The target was a bacterial transcription regulator PadR N-terminal domain-containing protein.

Target sequence: MTLRHSLLSVLTLGPAYGYQLHAEVVERTRRDAPLNVGQVYSTLDRLRRDGLVEDAGSTPDNLPLYQLTDAGTIEARMHLTEPDLADWHEMVERVLLAMSLPGNHLDTLLANYRMLWAPREGASAEIADPSGGAAQASAAHAQRLLRSAALAWLDSLPAIDPWPLRTDRRRRGRRAADTSAAAHGSSR

Starting minibinder: GPELIRLMLRGDALLERGASPEEMEAFYRELRAFIRDLEARARTDEERHEVANAKHYLKWIEAEAAQ

The two are predicted to dock like this:
């Protein structure tokens, strides 16, 4: 679910190709774990079948471009404002992604996350079972700590400037060193 | 096409479980062979786009596994 919405959200910036979308999602969500490229292409294929993404021609280098349909644009805007559940990793990725994109959706997203993390009576799955008393108390304590951390993090977010799709890749300068040393030494 | 997607997802799974260098190298040989066959048979723009995507995937997974 998160990757589906991340791809839709990035595509609000304009047409992009699959490798570009992978790099953009990684950069904009600041994720710790690597995002696998096969998952990106699999998700794009599914989004196309669902009518949320469509082909948008190709780059001069013959890379296929993808763009949002009208339905995809609607879903992307919902994702940028309306989180489904209180999940730490999803929240961090979604909020950072939203901060990187232009528009006036961020305040709504933050308010909705504060509501999802707010303490509430009887909403959690509190399960009474014979073996679960201490384990249930430990789980409840872990959840209280996580809730407190999430609310504090939401209150600590810096202002950043959003940025457009990047077409520039690091491809210059480094390969000029192909004339460097013939061995692994630093002599060139 | 669905074959390329399945191959990419298999490559992803190998990465996630920390597959050995030998398993990864066998996968690269299989993927290179797939790309060569796909490129030799490509006739439409859609088929050529699939070749481009497969080449980019190979470049990515080789770099990622080397980290």
């Amino acid at each position: 679910m998160t990757l589906r919405h991340s791809l839709l959200s990035v595509l609000t910036l304009g047409p992009a190709y699959g490798y570009q979308l992978h790099a953009e999602v990684v950069e904009r969500t600041r994720r710790d774990a690597p995002l696998n490229v096969g998952q990106v292409y699999s998700t794009l294929d599914r989004l196309r079948r669902d009518g949320l993404v469509e082909d948008a021609g190709s780059t001069p280098d013959n890379l296929p471009l993808y763009q949002l349909t009208d339905a995809g644009t609607i879903e992307a805007r919902m994702h940028l404002t309306e989180p489904d559940l209180a999940d730490w990793h999803e929240m961090v990725e979604r909020v950072l992604l939203a901060m990187s994109l232009p528009g006036n959706h961020l305040d709504t997203l933050l308010a909705n996350y504060r509501m999802l993390w707010a303490p509430r009576e009887g909403a959690s799955a509190e399960i009474a079972d014979p073996s679960g008393g201490a384990a249930q108390a430990s789980a409840a304590h872990a959840q209280r700590l996580l809730r407190s951390a999430a609310l504090a993090w939401l209150d600590s977010l810096p202002a950043i400037d959003p940025w457009p799709l990047r077409t520039d890749r690091r491809r210059r300068g480094r390969r000029a060193a192909d004339t460097s040393a013939a061995a692994h030494g630093s002599s060139r | 096409g669905p074959e390329l997607i399945r191959l990419m997802l298999r490559g992803d799974a190998l990465l996630e479980r920390g597959a050995s260098p030998e398993e990864m190298e066998a996968f690269y040989r299989e993927l290179r062979a797939f790309i060569r066959d796909l490129e030799a048979r490509a006739r439409t723009d859609e088929e050529r786009h699939e070749v481009a995507n497969a080449k980019h995937y190979l470049k990515w997974i080789e770099a990622e596994a080397a980290q």

All structures and outcomes described here were computed rather than measured, and real binding may differ.

## Variant 1

The substitutions were M to A at position 8, D to N at 12, R to S at 41 and N to D at 53. The binder's M8 (helix 1) and N53 (helix 3) had rested against target Y41, while its R41 (helix 2) had no steady partner. Its D12 (helix 1) had touched target N36 and hydrogen-bonded to the backbone of G38 and Q39.

The predicted effect on binding was strongly unfavorable, so the starting design remained the reference. No reliable pose emerged, and no single substitution could be blamed.

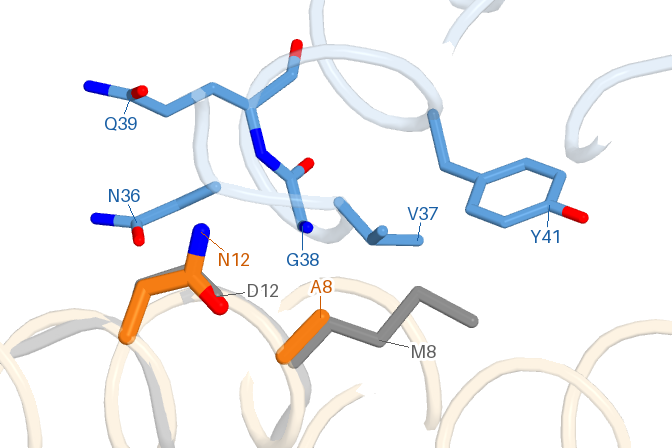
D to N at position 12 and M to A at 8, overlaid on the earlier pose near target N36 to Q39 and Y41, with old side chains gray, new ones orange and target residues blue. In every panel, a dashed line is a polar contact in that particular model; some don't hold up in repeat predictions, and the text doesn't count them.

## Variant 2

This variant combined D to E at position 12 with three helix 3 substitutions: R to D at 48, N to H at 53 and Y to L at 57. Binder R48 had grazed target N62, and binder Y57 had lain against target V37 and G38.

Our calculations indicated that the set strongly disfavored complex formation, and it was dropped. The binder could not be placed with confidence, perhaps because both contacting helices had changed.

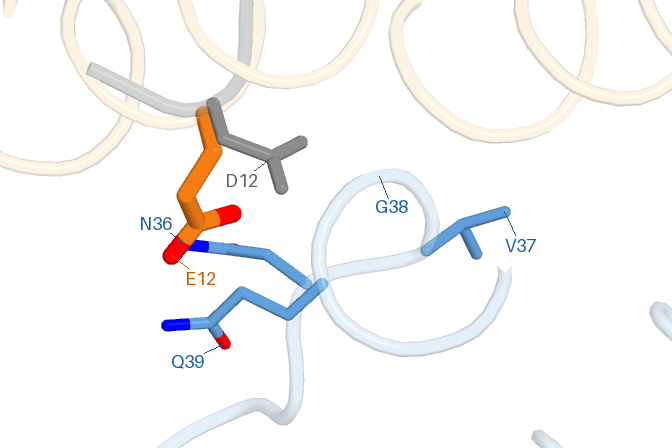
D to E at position 12, overlaid on the earlier pose beside target N36 to Q39.

## Variant 3

L to F at position 9 accompanied D to E at 12. Binder L9, a helical turn from the aspartate, had touched target S42.

In silico, the pair lowered affinity and was not kept. The pose was uncertain. Glutamate preserves the charge but may be too long for the same backbone hydrogen bonds, although the phenylalanine could also have contributed.

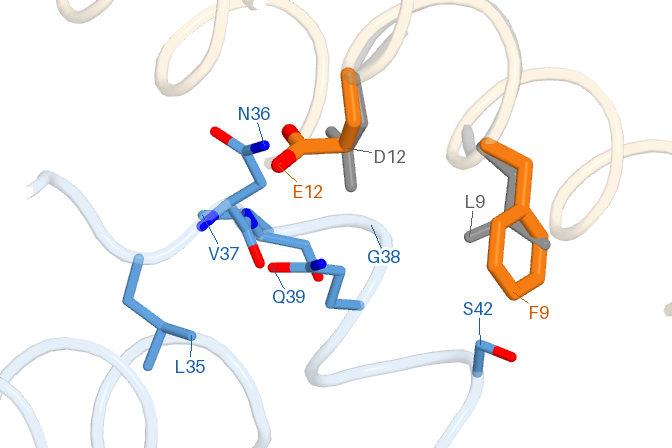
D to E at position 12 and L to F at 9, overlaid on the earlier pose near target L35 to Q39 and S42.

## Variant 4

Helix 1 received D to T at position 12 and L to Y at 15. Both old residues had reached target N36, the leucine only marginally.

The variant was predicted to fall far short of the reference and was discarded. It had no dependable pose; the uncharged, branched threonine may have been a poor stand-in for aspartate.

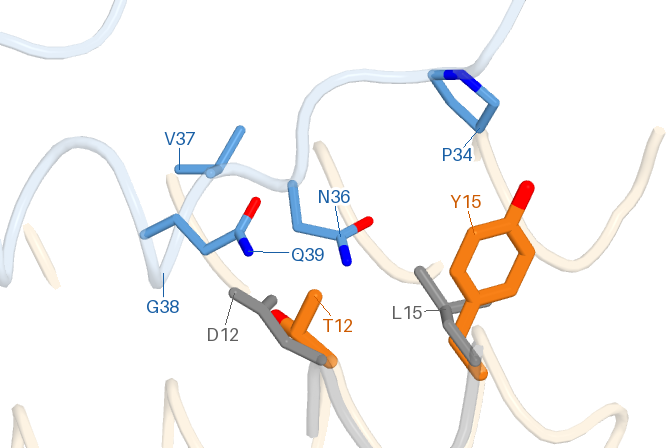
D to T at position 12 and L to Y at 15, overlaid on the earlier pose near target P34 and N36 to Q39.

## Variant 5

D to A at position 12 came with E to Q at 16, where the glutamate had hydrogen-bonded to target N36.

The computed effect on binding was strongly unfavorable, and the reference stood. No convincing complex formed. Alanine's side chain cannot accept hydrogen bonds, and five poorer variants now shared the loss of binder D12, though none had isolated it.

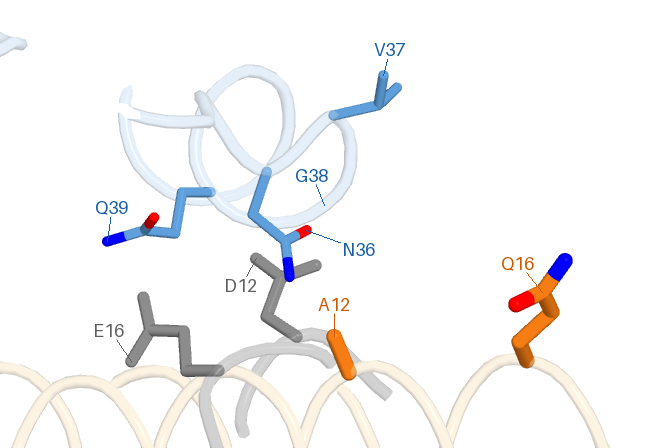
D to A at position 12 and E to Q at 16, with target N36 to Q39.

## Variant 6

Y to H at position 57 replaced the ring that had covered target V37 and G38.

By our calculations it disfavored complex formation, and tyrosine stayed. Binder H57 hydrogen-bonded to target Y19. Meanwhile, binder L9 moved from target S42 to G38, and binder D12 traded its bond to the target backbone at Q39 for one at V37. These exchanges did not clearly explain the decline.

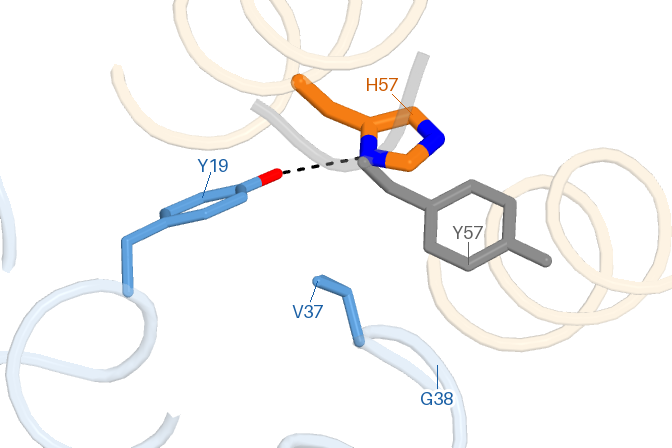
Y to H at position 57, with target Y19, V37 and G38.

## Variant 7

The substitutions were P to E at position 2, E to Q at 16, N to V at 53 and W to K at 60. The proline had made no steady contact. On the target, the glutamate had bonded to N36, the asparagine had touched Y41, and the tryptophan had covered N36 and V37.

Modelled affinity rose greatly, and this variant became the reference. In a shifted pose, binder Q16 met target P34, binder V53 lay against target Y41 and P64, and binder K60 reached target Y19. Binder E2 stayed free. Binder L9 gained a backbone hydrogen bond with target N36, and binder D12 bonded to the target backbone at V37 in place of G38. Valine plausibly suited its two ring-bearing neighbors, and removing tryptophan may have let the helices resettle, but the contributions could not be separated.

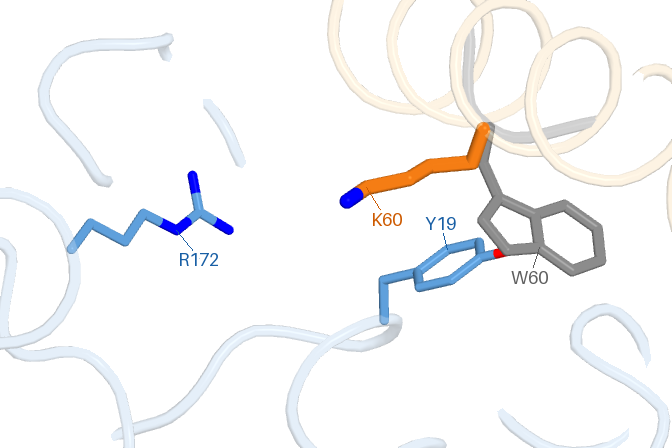
W to K at position 60, with the old binder overlaid on the new pose near target Y19 and R172.

## Variant 8

L to Y at position 9 changed a side chain that now sat against target G38 and Q39.

The variant outperformed the reference in the predictions and replaced it. Binder Y9 kept those contacts and the backbone hydrogen bond, and added packing against target N36. A broad ring probably covered this stretch, where glycine leaves the backbone exposed, more fully than leucine.

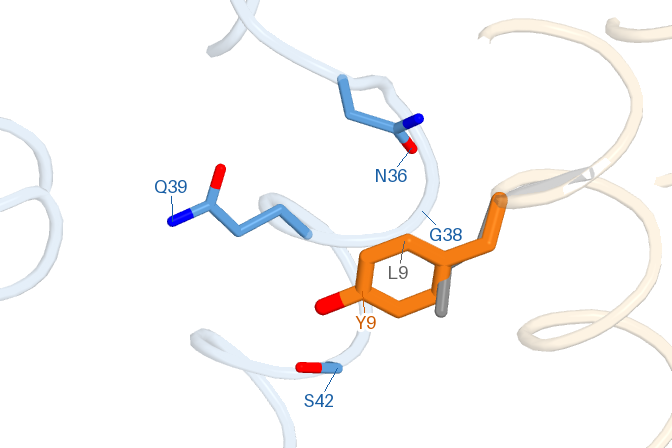
L to Y at position 9, with target N36, G38, Q39 and S42.

## Variant 9

Y to F at position 57 removed the hydroxyl from a ring touching target V37.

The expected effect on binding was strongly unfavorable, and it was not adopted. Binder F57 lay against target Y19 instead, binder Y9 lost its backbone bond with target N36, and binder D12 lost its packing against target V37. A polar group at 57 may have helped hold the helices in register on the target.

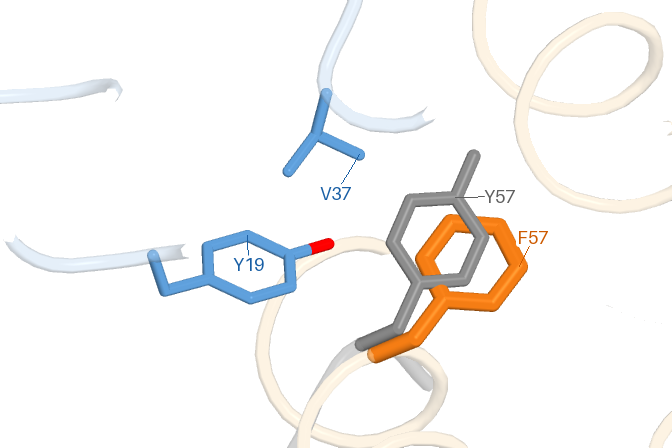
Y to F at position 57, with target Y19 and V37.

## Variant 10

R to K at position 32 altered a helix 2 residue with no steady target contact.

Our calculations indicated a roughly neutral effect on complex formation, and arginine was retained. Lysine likewise found no partner, and the conserved charge probably left little to distinguish them.

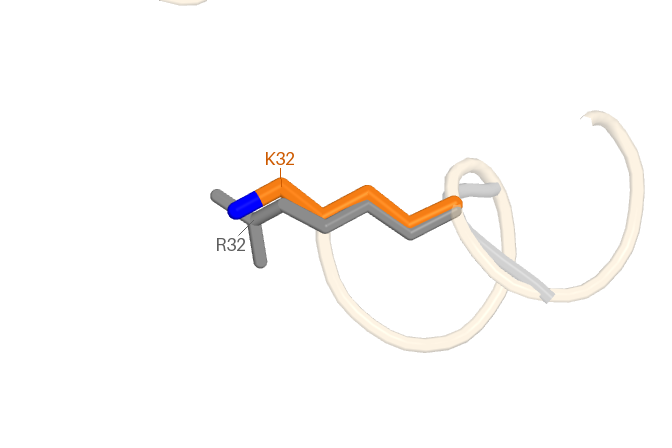
R to K at position 32, with no target residue near enough to draw.

## Variant 11

This variant carried M to A at position 8, A to V at 52, Y to E at 57 and K to Q at 60. On the target, the methionine had touched G38 and Y41, the alanine N62, the tyrosine V37, and the lysine Y19, close to the like charge of R169.

In silico, affinity fell sharply, and the set was rejected. No trustworthy pose remained. Losing methionine and tyrosine packing may have outweighed any relief of charge repulsion.

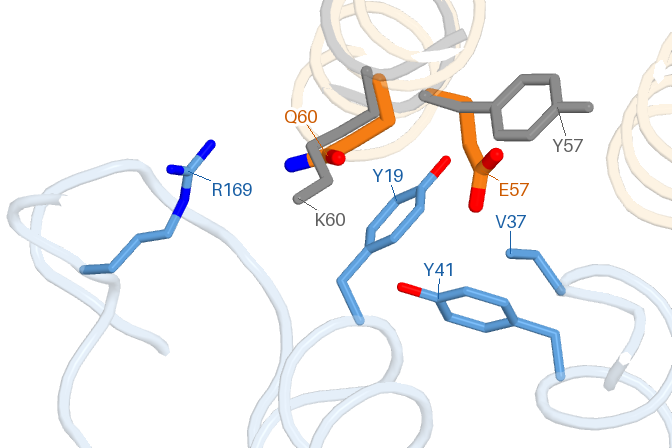
K to Q at position 60 and Y to E at 57, overlaid on the earlier pose near target Y19, V37, Y41 and R169.

## Variant 12

Y to F at position 9 was paired with H to R at 49. The tyrosine had covered target N36, G38 and Q39; the histidine, on helix 3, had touched target S58, N62 and P64 and hydrogen-bonded to N62.

The variant was predicted to underperform the reference and was set aside. Binder F9 preserved the tyrosine's contacts, whereas binder R49 lost target S58 and the bond to N62. That pointed toward the arginine, without excluding a role for the missing hydroxyl.

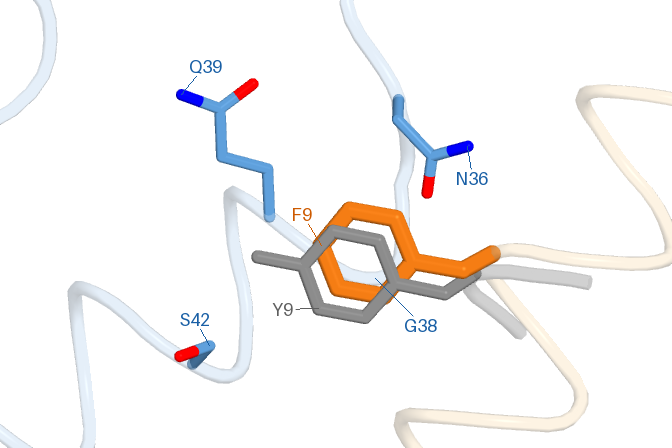
Y to F at position 9, with target N36, G38, Q39 and S42.

## Variant 13

D to W at position 12 replaced the aspartate that touched target N36 and V37 and bonded to the latter's backbone.

The modelled effect on binding was strongly unfavorable, so aspartate stayed. Binder W12 touched only target N36, and binder Y9 lost its backbone bond to that residue. A bulky indole presumably could not replace a compact hydrogen-bond acceptor.

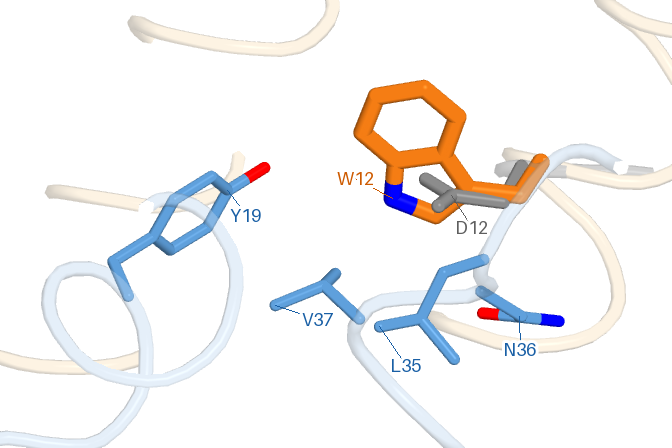
D to W at position 12, with target Y19, L35, N36 and V37.

## Variant 14

A to G at position 52 removed a methyl group resting on target N62.

Calculated complex formation was about the same, and the reference was kept. Binder G52 only brushed target P64, and the pose shifted: binder Y9 exchanged target N36 for S42, and binder D12 gained a bond to the backbone of target G38. Gains and losses may have cancelled.

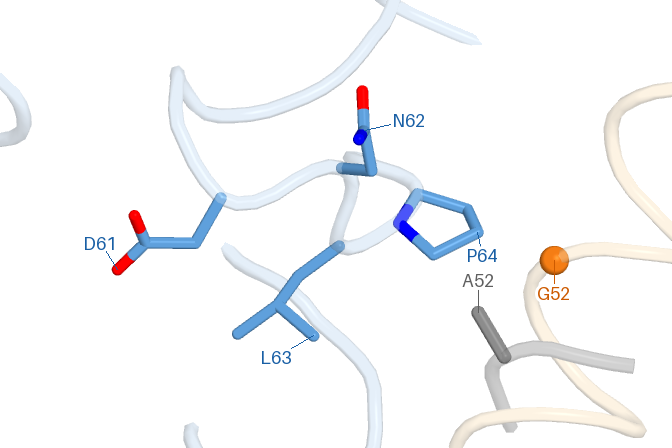
A to G at position 52, with target D61 to P64.

## Variant 15

Y to Q at position 9 replaced the ring spanning target N36, G38 and Q39.

Predicted affinity dropped steeply, and tyrosine remained. Binder Q9 touched only target G38 and lacked the backbone hydrogen bond, suggesting that a flexible polar chain could not supply the ring's packing surface.

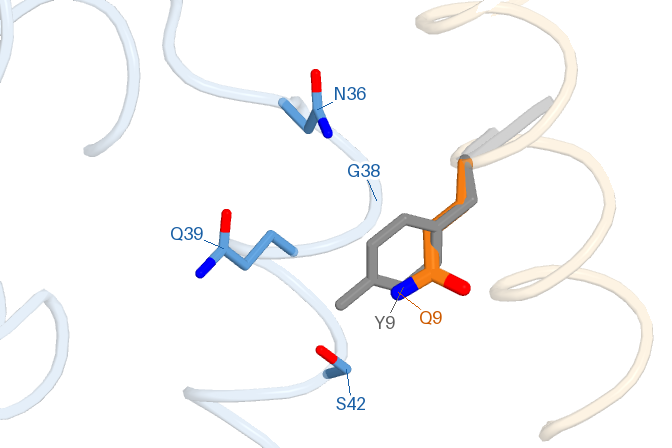
Y to Q at position 9, with target N36, G38, Q39 and S42.

## Variant 16

Y to H at position 57 came with I to V at 61. The tyrosine had touched target V37, while the isoleucine had no steady target contact.

The variant was computed to outperform the reference and took its place. Binder H57 hydrogen-bonded to target Y19, binder V61 stayed off the interface, and binder M8 left target G38 for Y19 and V37. Histidine alone had fared worse in the starting design, so its value apparently depended on the intervening substitutions or on the valine, which might itself have supplied the gain.

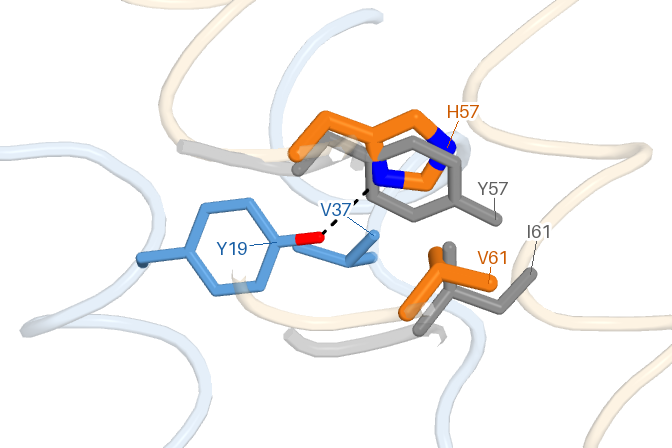
Y to H at position 57 and I to V at 61, with target Y19 and V37.

## Variant 17

D to N at position 12 put an amide in place of the carboxylate bonded to the backbone of target V37.

The predicted effect on binding was strongly unfavorable, and it was not carried forward. No reliable pose was found. Because asparagine is nearly the same size, the site probably depended on aspartate's charge or its two acceptor oxygens.

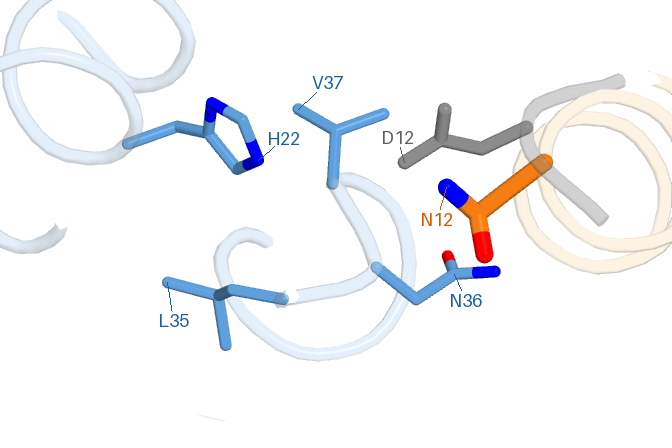
D to N at position 12, overlaid on the earlier pose near target H22 and L35 to V37.

## Variant 18

I to Q at position 5 accompanied Y to S at 9. The isoleucine had lain against target Y41 and S42; the tyrosine, besides its packing, had by now hydrogen-bonded to target S42.

In silico, affinity was much lower, and the reference held. Binder Q5 kept the packing and bonded to target D45. Binder S9 bonded to target N36 but lost the ring's packing, and binder M8 lost target Y19 and V37. The new hydrogen bonds apparently did not repay the lost surface.

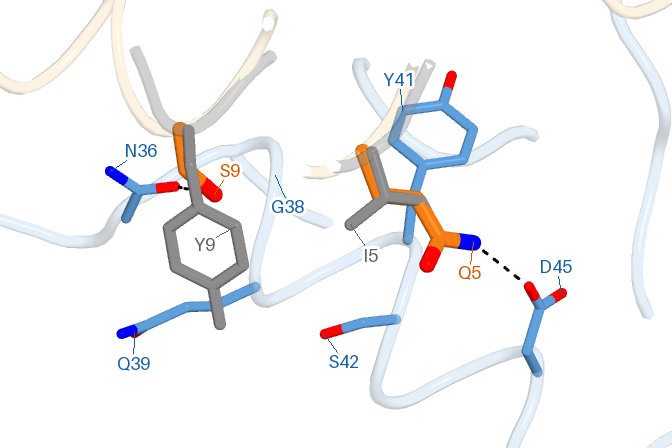
Y to S at position 9 and I to Q at 5, with target N36, G38, Q39, Y41, S42 and D45.

## What the target favored

The best design was variant 16, predicted to bind far better than the start. It carried P to E at position 2, L to Y at 9, E to Q at 16, N to V at 53, Y to H at 57, W to K at 60 and I to V at 61.

Final sequence: GEELIRLMYRGDALLQRGASPEEMEAFYRELRAFIRDLEARARTDEERHEVAVAKHHLKKVEAEAAQ

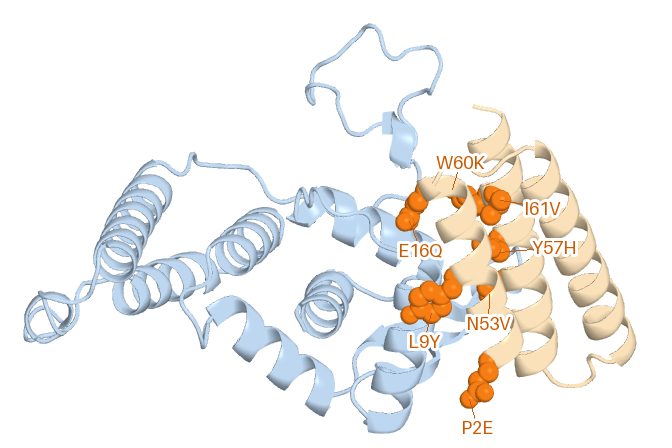
The final complex, with the target pale blue, the binder pale orange and side chains differing from the start as orange spheres.

On binder helix 1, the predictions favored aspartate at 12 against the target backbone at V37, and tyrosine at 9 across target N36, G38 and Q39. Nonpolar side chains at 5 and 8, joined by valine at 53 on helix 3, surrounded target Y41, although none was tested alone. The favored helix 3 also offered histidine at 49 to target N62, and a hydrogen-bonding ring at 57 with lysine at 60 to target Y19.

The predictions argued against replacing the aspartate, even with asparagine, against trading the ring at 9 for a smaller polar side chain, and against a purely nonpolar residue at 57.